Q: What are the two sequences?

A: The target, L-rhamnose mutarotase from Actinomycetes: MSSAGPGEPFEFHTFLAPGRGPAYDDFHRAIPADLDAVMRAAGVIAWRIYRNDLILTHQVVALDRQHMDEVLDKDPVNQRWQQEVAPYLVDTPATDIGDDPGDLVWDFSWPTR

The starting nanobody binder: QVQLVESGGGLVQAGGSLRLSCAASGLTISTYAMGWFRQAPGKEREFVAAIPLSWLTYYADSVKGRFTISRDNSKNTQYLQMNSLKPEDTAVYYCAAAENGSGVRSRNYEYWGQGTQVTVSS

This is the structural model for those sequences.
Amino acid sequence: MSSAGPGEPFEFHTFLAPGRGPAYDDFHRAIPADLDAVMRAAGVIAWRIYRNDLILTHQVVALDRQHMDEVLDKDPVNQRWQQEVAPYLVDTPATDIGDDPGDLVWDFSWPTR
Amino acid sequence: QVQLVESGGGLVQAGGSLRLSCAASGLTISTYAMGWFRQAPGKEREFVAAIPLSWLTYYADSVKGRFTISRDNSKNTQYLQMNSLKPEDTAVYYCAAAENGSGVRSRNYEYWGQGTQVTVSS
């Protein structure tokens, strides 16, 4: 159940290759200004990534989820960012995703560099 | 009222191909994580593929490289292209949608189709 204001939160998961957790955390220490601008233009209000070992939980609030999906899918800055993060990830999901999302490792609301 | 309706199942020889469709009504698929699951007789329902966002797809190890999930938002329909089919792919295939919590476990999905039978003969 959402609170008053922006759209309902949704979440999804991505999965790390073995041993890549600390490197993933380091890669996400700062939010690039160009990515921040694209996410704002796509209507992203909040985006947090939590890590529990090899499982990443993304929690997202957007003004319009369909619009966000369409804008980000085609945007070159987001495409470059996804390409940069891809070496850390695997495309086969974990079969045992627990209820504890773990530690916050990335937050869209963090200051840009 | 939400409905997910699978089609395209059938009998096919090993090595063949099938394309499953899942037409949705009562929801807009671009605002959902869409997935495919399957259940063979005497087995638990298992994950096959998911498309939580237009740029993000997942596959079970057993189908990776052979199956491709996609969606056509203009037709409100998702697809599962199944190539190089094996007898072990024989199962009822289910379309599923998750509004919140796009995990890969079947319990995270709130809407399900009736299923379509795929039978792969050797």

Q: Where does the binder sit?

A: It spans the target's Phe12–Phe15 strand, the helical stretch from Arg65 to Asp73, and the loop from Asp91 to Ile97, mostly through CDR2. Numbering is sequential along each chain, not an antibody scheme. Every structure here, and every gain, loss or tie, is a computed estimate rather than a measurement.

Q: What if the binder takes threonine 31 to leucine, tyrosine 58 to arginine and arginine 105 to serine?

A: Predicted binding is sharply reduced, and no reliable pose emerges. In the parent, the best design so far, CDR2's Tyr58 hydrogen-bonds to the target's His13 backbone and lies against Thr14, Phe15, Asp91 and Pro93. Arginine may suit that patch poorly, but Thr31 and Arg105 also make contacts, so blame is unassigned.

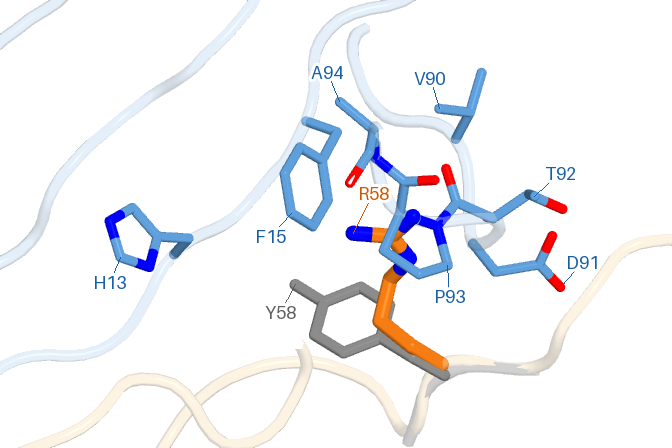
Tyrosine 58 to arginine near target His13, Phe15 and Pro93, with old side chains gray, new ones orange and target residues blue. Only one of the repeated predictions is pictured each time, with dashes for its possible hydrogen bonds; the discussion ignores those that don't recur across predictions.

Q: And tryptophan 55 and tyrosine 58, both to glutamate?

A: The calculation strongly disfavors them and cannot place the binder confidently. CDR2's Trp55 rests against the target's Trp47, Leu72, Asp73 and Gln82. Trading both rings for acids probably sacrifices packing and invites repulsion from target Asp73 and Asp91.

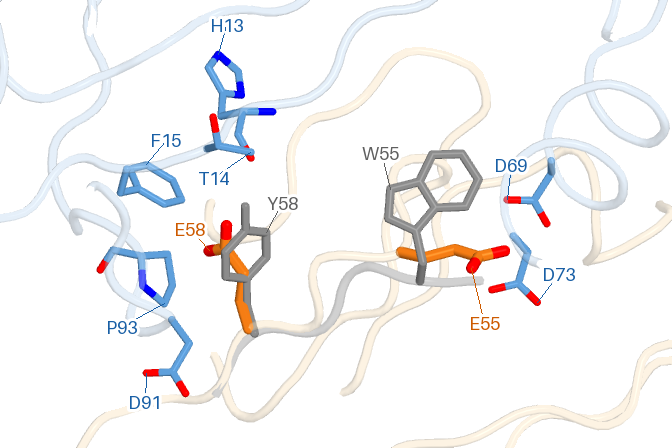
Tryptophan 55 and tyrosine 58 to glutamate, near target Asp73 and Asp91.

Q: What about serine 30 to threonine, leucine 53 to arginine and serine 54 to asparagine?

A: This is far inferior by the score, with no dependable pose. The parent's Ser30 hydrogen-bonds to target Gln66, Leu53 touches target Phe12, and Ser54 bonds to target Asp69 through backbone and side chain. Larger replacements may not fit.

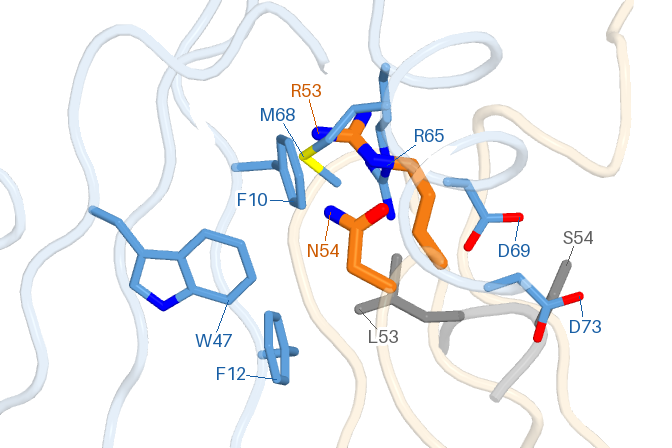
Leucine 53 to arginine and serine 54 to asparagine, near target Phe12 and Asp69.

Q: Proline 52 to tryptophan, with glycine 103 to serine?

A: Predicted binding is greatly reduced, and the pose becomes uncertain. Pro52 only grazes the target's Phe12 and Arg65, while Gly103 has no lasting contact. Proline and glycine shape backbones, so altered loops are a possible cause.

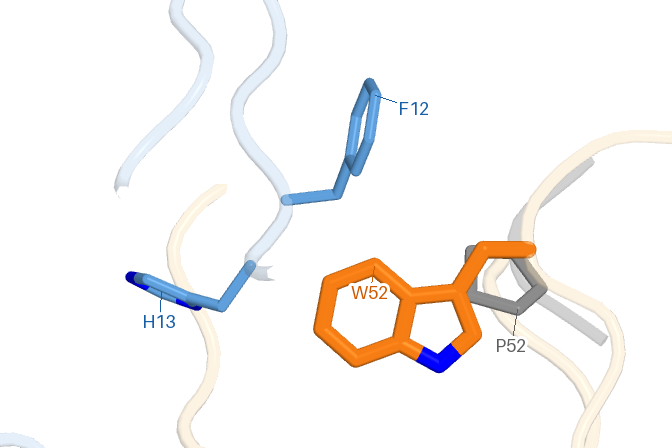
Proline 52 to tryptophan, near target Phe12 and His13.

Q: Tryptophan 55 to aspartate, with tyrosine 58 to threonine?

A: The pair is heavily disfavored by the calculation, without a trustworthy pose. As in round two, both CDR2 rings disappear, and short polar side chains presumably cannot cover the same target surface.

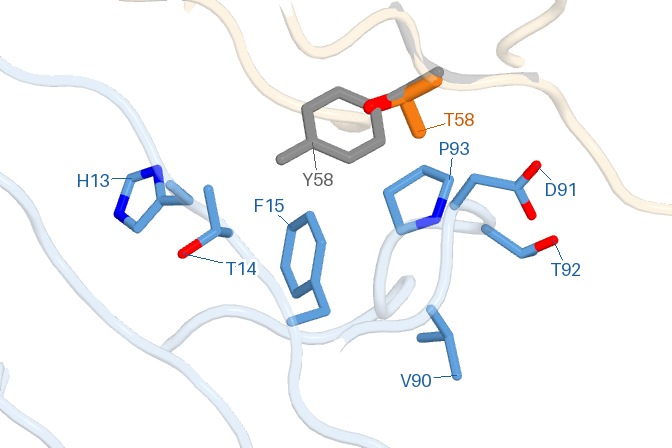
Tyrosine 58 to threonine, near target Thr14, Phe15 and Pro93.

Q: Leucine 53 to glutamate, tyrosine 58 to histidine and glycine 101 to serine?

A: By the score this is much inferior, and no convincing complex forms. Glutamate puts an acid where Leu53 meets target Phe12 and Asp69, and histidine may not reach Tyr58's partners. Gly101 merely brushes target Glu11.

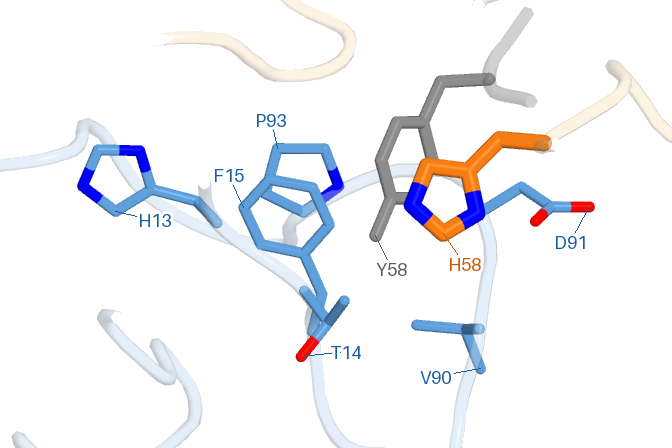
Tyrosine 58 to histidine, near target His13, Phe15 and Asp91.

Q: Serine 54 and asparagine 100, both to threonine?

A: Predicted binding is reduced steeply, with the placement unresolved. Threonine keeps a hydroxyl, but its branching might disturb Ser54's bonds to target Asp69. CDR3's Asn100 only skims target Glu8 to Phe10, yet could also matter.

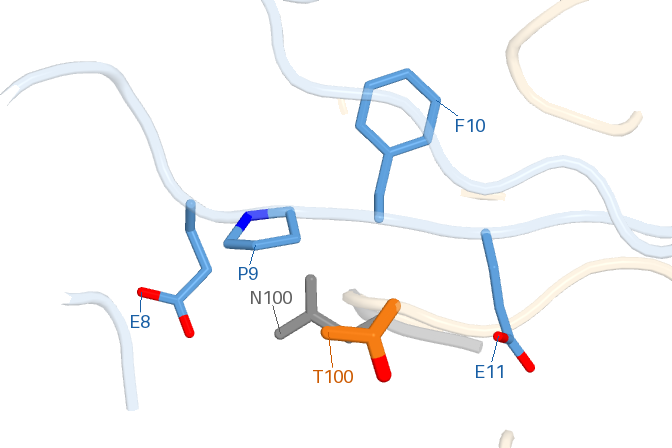
Asparagine 100 to threonine, near target Glu8 to Glu11.

Q: Serine 30 to arginine, serine 102 to tyrosine and arginine 107 to serine?

A: The calculation disfavors these strongly and finds no firm pose. Ser30's bond to target Gln66 may be lost, or tyrosine may crowd target Phe12 and His13, which Ser102 just reaches. Arg107 hardly meets target Ile97.

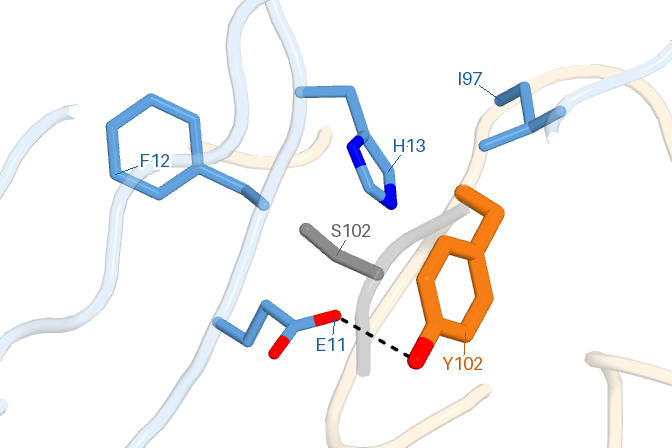
Serine 102 to tyrosine, near target Phe12 and His13.

Q: Threonine 31 to glutamine, tyrosine 59 to phenylalanine and glycine 101 to tryptophan?

A: Predicted binding is improved, and this becomes the parent. Unlike glycine, CDR3's Trp101 bonds backbone to backbone with target Glu11 and His13, and packs against Phe15 and Pro93. The binder's Gln31 keeps the backbone bond to target Arg65, while Phe59 loses one to target Asp91. Binder Lys64 gains a hydrogen bond to target Thr92, and Arg105 a salt bridge to target Asp96. Tryptophan's added nonpolar contact is the likeliest contributor, though it is not isolated.

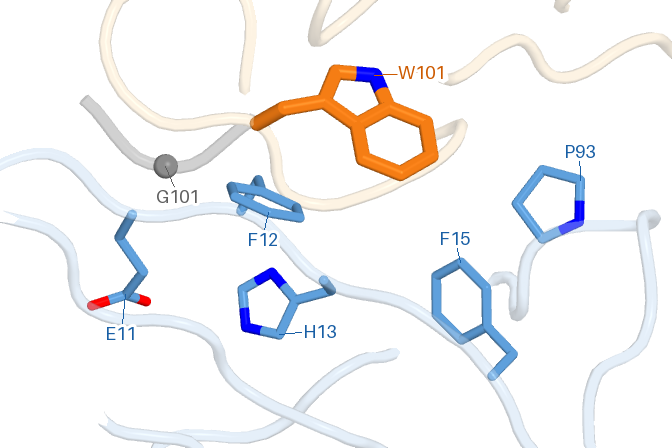
Glycine 101 to tryptophan, near target Glu11, His13, Phe15 and Pro93.

Q: Leucine 56 to methionine, with tryptophan 101 to serine?

A: The variant is far inferior by the score and has no credible pose. Serine cannot supply Trp101's ring packing, and flexible methionine may fit target Phe12 and Thr14 less well than CDR2's Leu56.

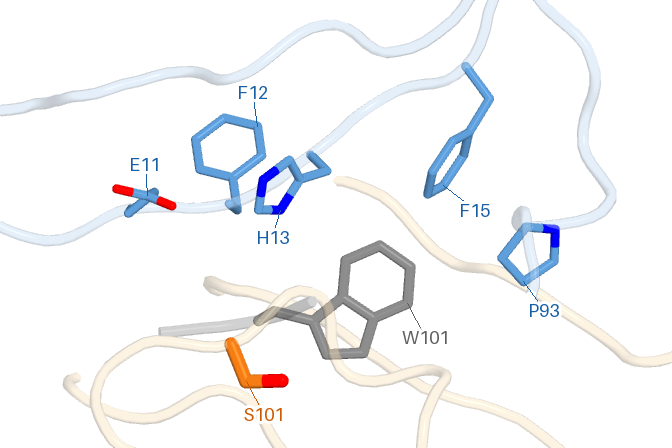
Tryptophan 101 to serine, near target His13, Phe15 and Pro93.

Q: Tryptophan 101 to serine, with arginine 105 to valine?

A: Predicted binding is reduced. Ser101 only grazes target Glu11, Val105 gives up the salt bridge to target Asp96, and binder Asn100 loses its hold on Glu11. A pose survives, so Ser101 alone may not explain the preceding round.

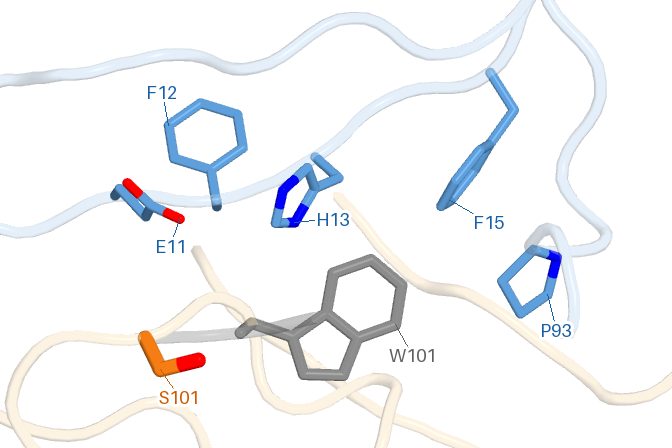
Tryptophan 101 to serine, near target Glu11 to His13.

Q: Glutamate 99 to glycine, with asparagine 100 to tyrosine?

A: The calculation strongly disfavors the pair. Gly99 retains the backbone bond to target Arg65, but Tyr100 leans on target Pro9 and Phe10 instead of bonding to Glu11's backbone. That lost bond, or glycine's flexibility, may loosen CDR3.

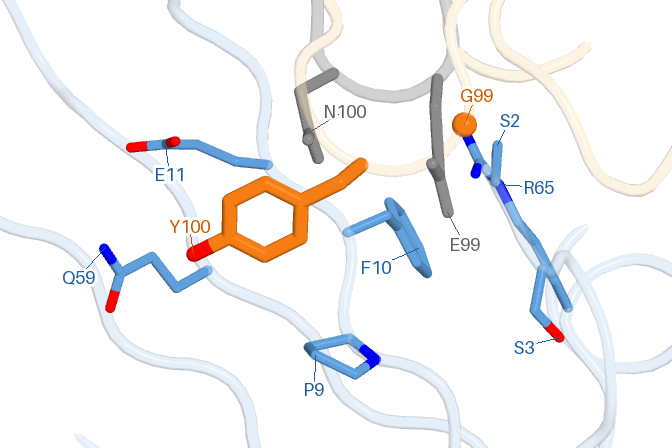
Glutamate 99 to glycine and asparagine 100 to tyrosine, near target Phe10, Glu11 and Arg65.

Q: Leucine 27 to phenylalanine, leucine 56 to isoleucine and glycine 103 to arginine?

A: They are much inferior by the score. Ile56 keeps target Phe12 but loses Thr14, and neither Phe27 nor Arg103 makes steady contact. The binder gains contacts with target Met68 and Asp91's backbone, but Trp55, Tyr58 and Asn100 each lose some, suggesting a subtly worse fit.

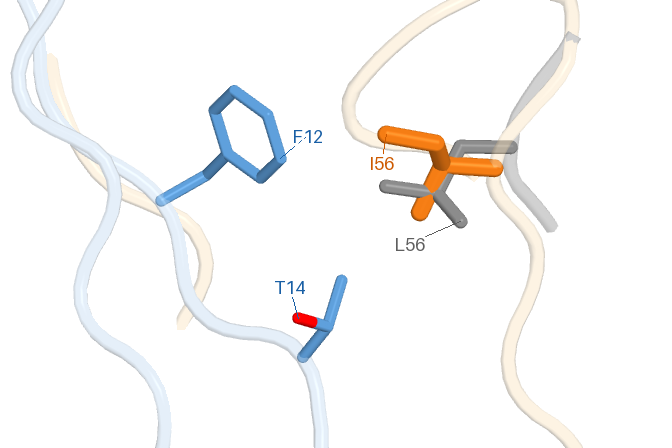
Leucine 56 to isoleucine, near target Phe12 and Thr14.

Q: Glutamate 99 to tyrosine, with tyrosine 111 to phenylalanine?

A: The calculation favors this, and both mutations join the parent. CDR3's Tyr99 keeps the backbone bond to target Arg65, adds a bond to Glu8's backbone, and packs against Glu8 and Phe10. Position 111 stays off the target, so Tyr99 is the probable source.

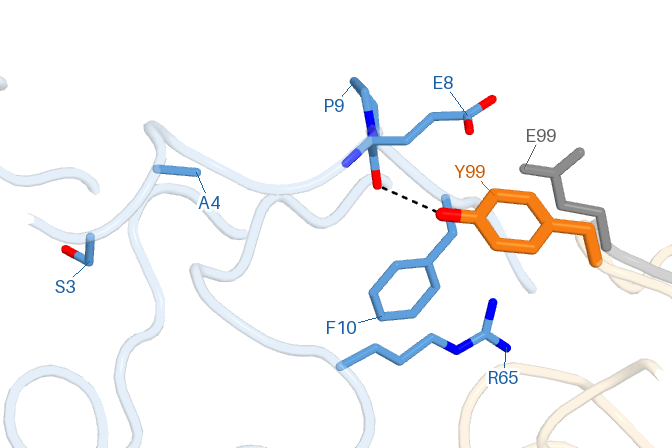
Glutamate 99 to tyrosine, near target Glu8, Phe10 and Arg65.

Q: Arginine 107 to glycine, with glutamate 110 to aspartate?

A: The result is superior by the score and becomes the parent. The contacts do not explain why: neither CDR3 position steadily touches the target, and binder Trp101 even loses its backbone-to-backbone bond with target His13.

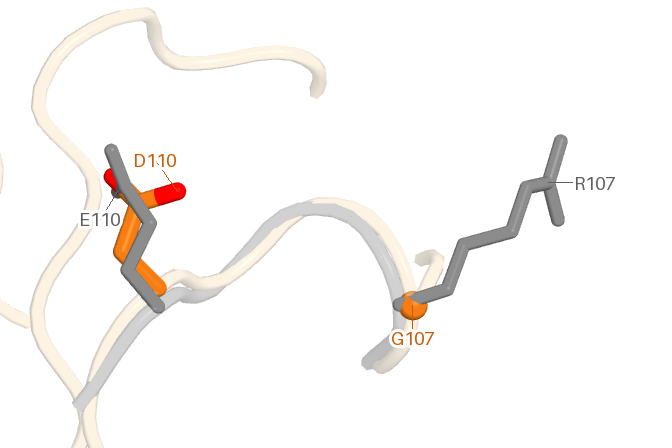
Arginine 107 to glycine and glutamate 110 to aspartate, with no target residue close enough to draw.

Q: Serine 30 to glutamine, with tryptophan 55 to serine?

A: Predicted binding is greatly reduced, and the binder shifts. Gln30 still meets target Gln66, but Ser55 scarcely reaches Asp73, abandoning Asp69, Leu72 and Gln82. Binder Phe47 and Tyr58 slip off target Pro93, and Tyr58 off Thr14. The tryptophan probably acts as an anchor.

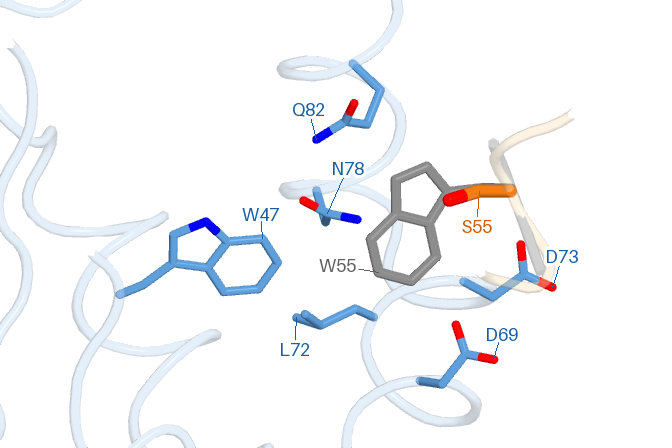
Tryptophan 55 to serine, near target Leu72, Asp73 and Gln82.

Q: Which design is best overall?

A: The one from round fifteen, far superior to the start by the score, with a confidently predicted interface. It carries Gln31, Phe59, Tyr99, Trp101, Gly107, Asp110 and Phe111.

Its sequence: QVQLVESGGGLVQAGGSLRLSCAASGLTISQYAMGWFRQAPGKEREFVAAIPLSWLTYFADSVKGRFTISRDNSKNTQYLQMNSLKPEDTAVYYCAAAYNWSGVRSGNYDFWGQGTQVTVSS

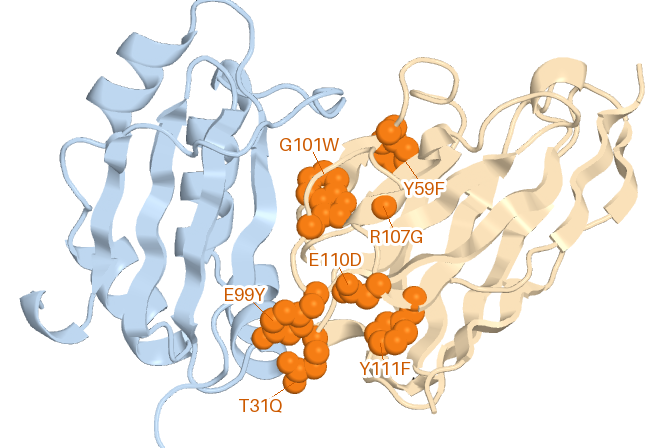
The final complex, target pale blue and binder pale orange, with side chains that differ from the start as orange spheres.

Q: What does this target want from a binder?

A: The predictions favor large aromatics: Trp55 against target Leu72 and Gln82, Tyr58 and Trp101 against target Phe15 and Pro93, and Tyr99 against target Phe10. Leucines at binder positions 53 and 56 cover target Phe12. Binder Ser54 and Asn100 supply hydrogen bonds to target Asp69 and Glu11, while the basic Lys64, Arg71 and Arg105 pair with target Asp91, Asp69 and Asp96, respectively.

The calculation disfavors variants that shrink those rings, put acids at binder positions 53, 55 or 58, or enlarge Pro52 or Ser54. Because mutations always come in groups, each single-position preference remains an inference.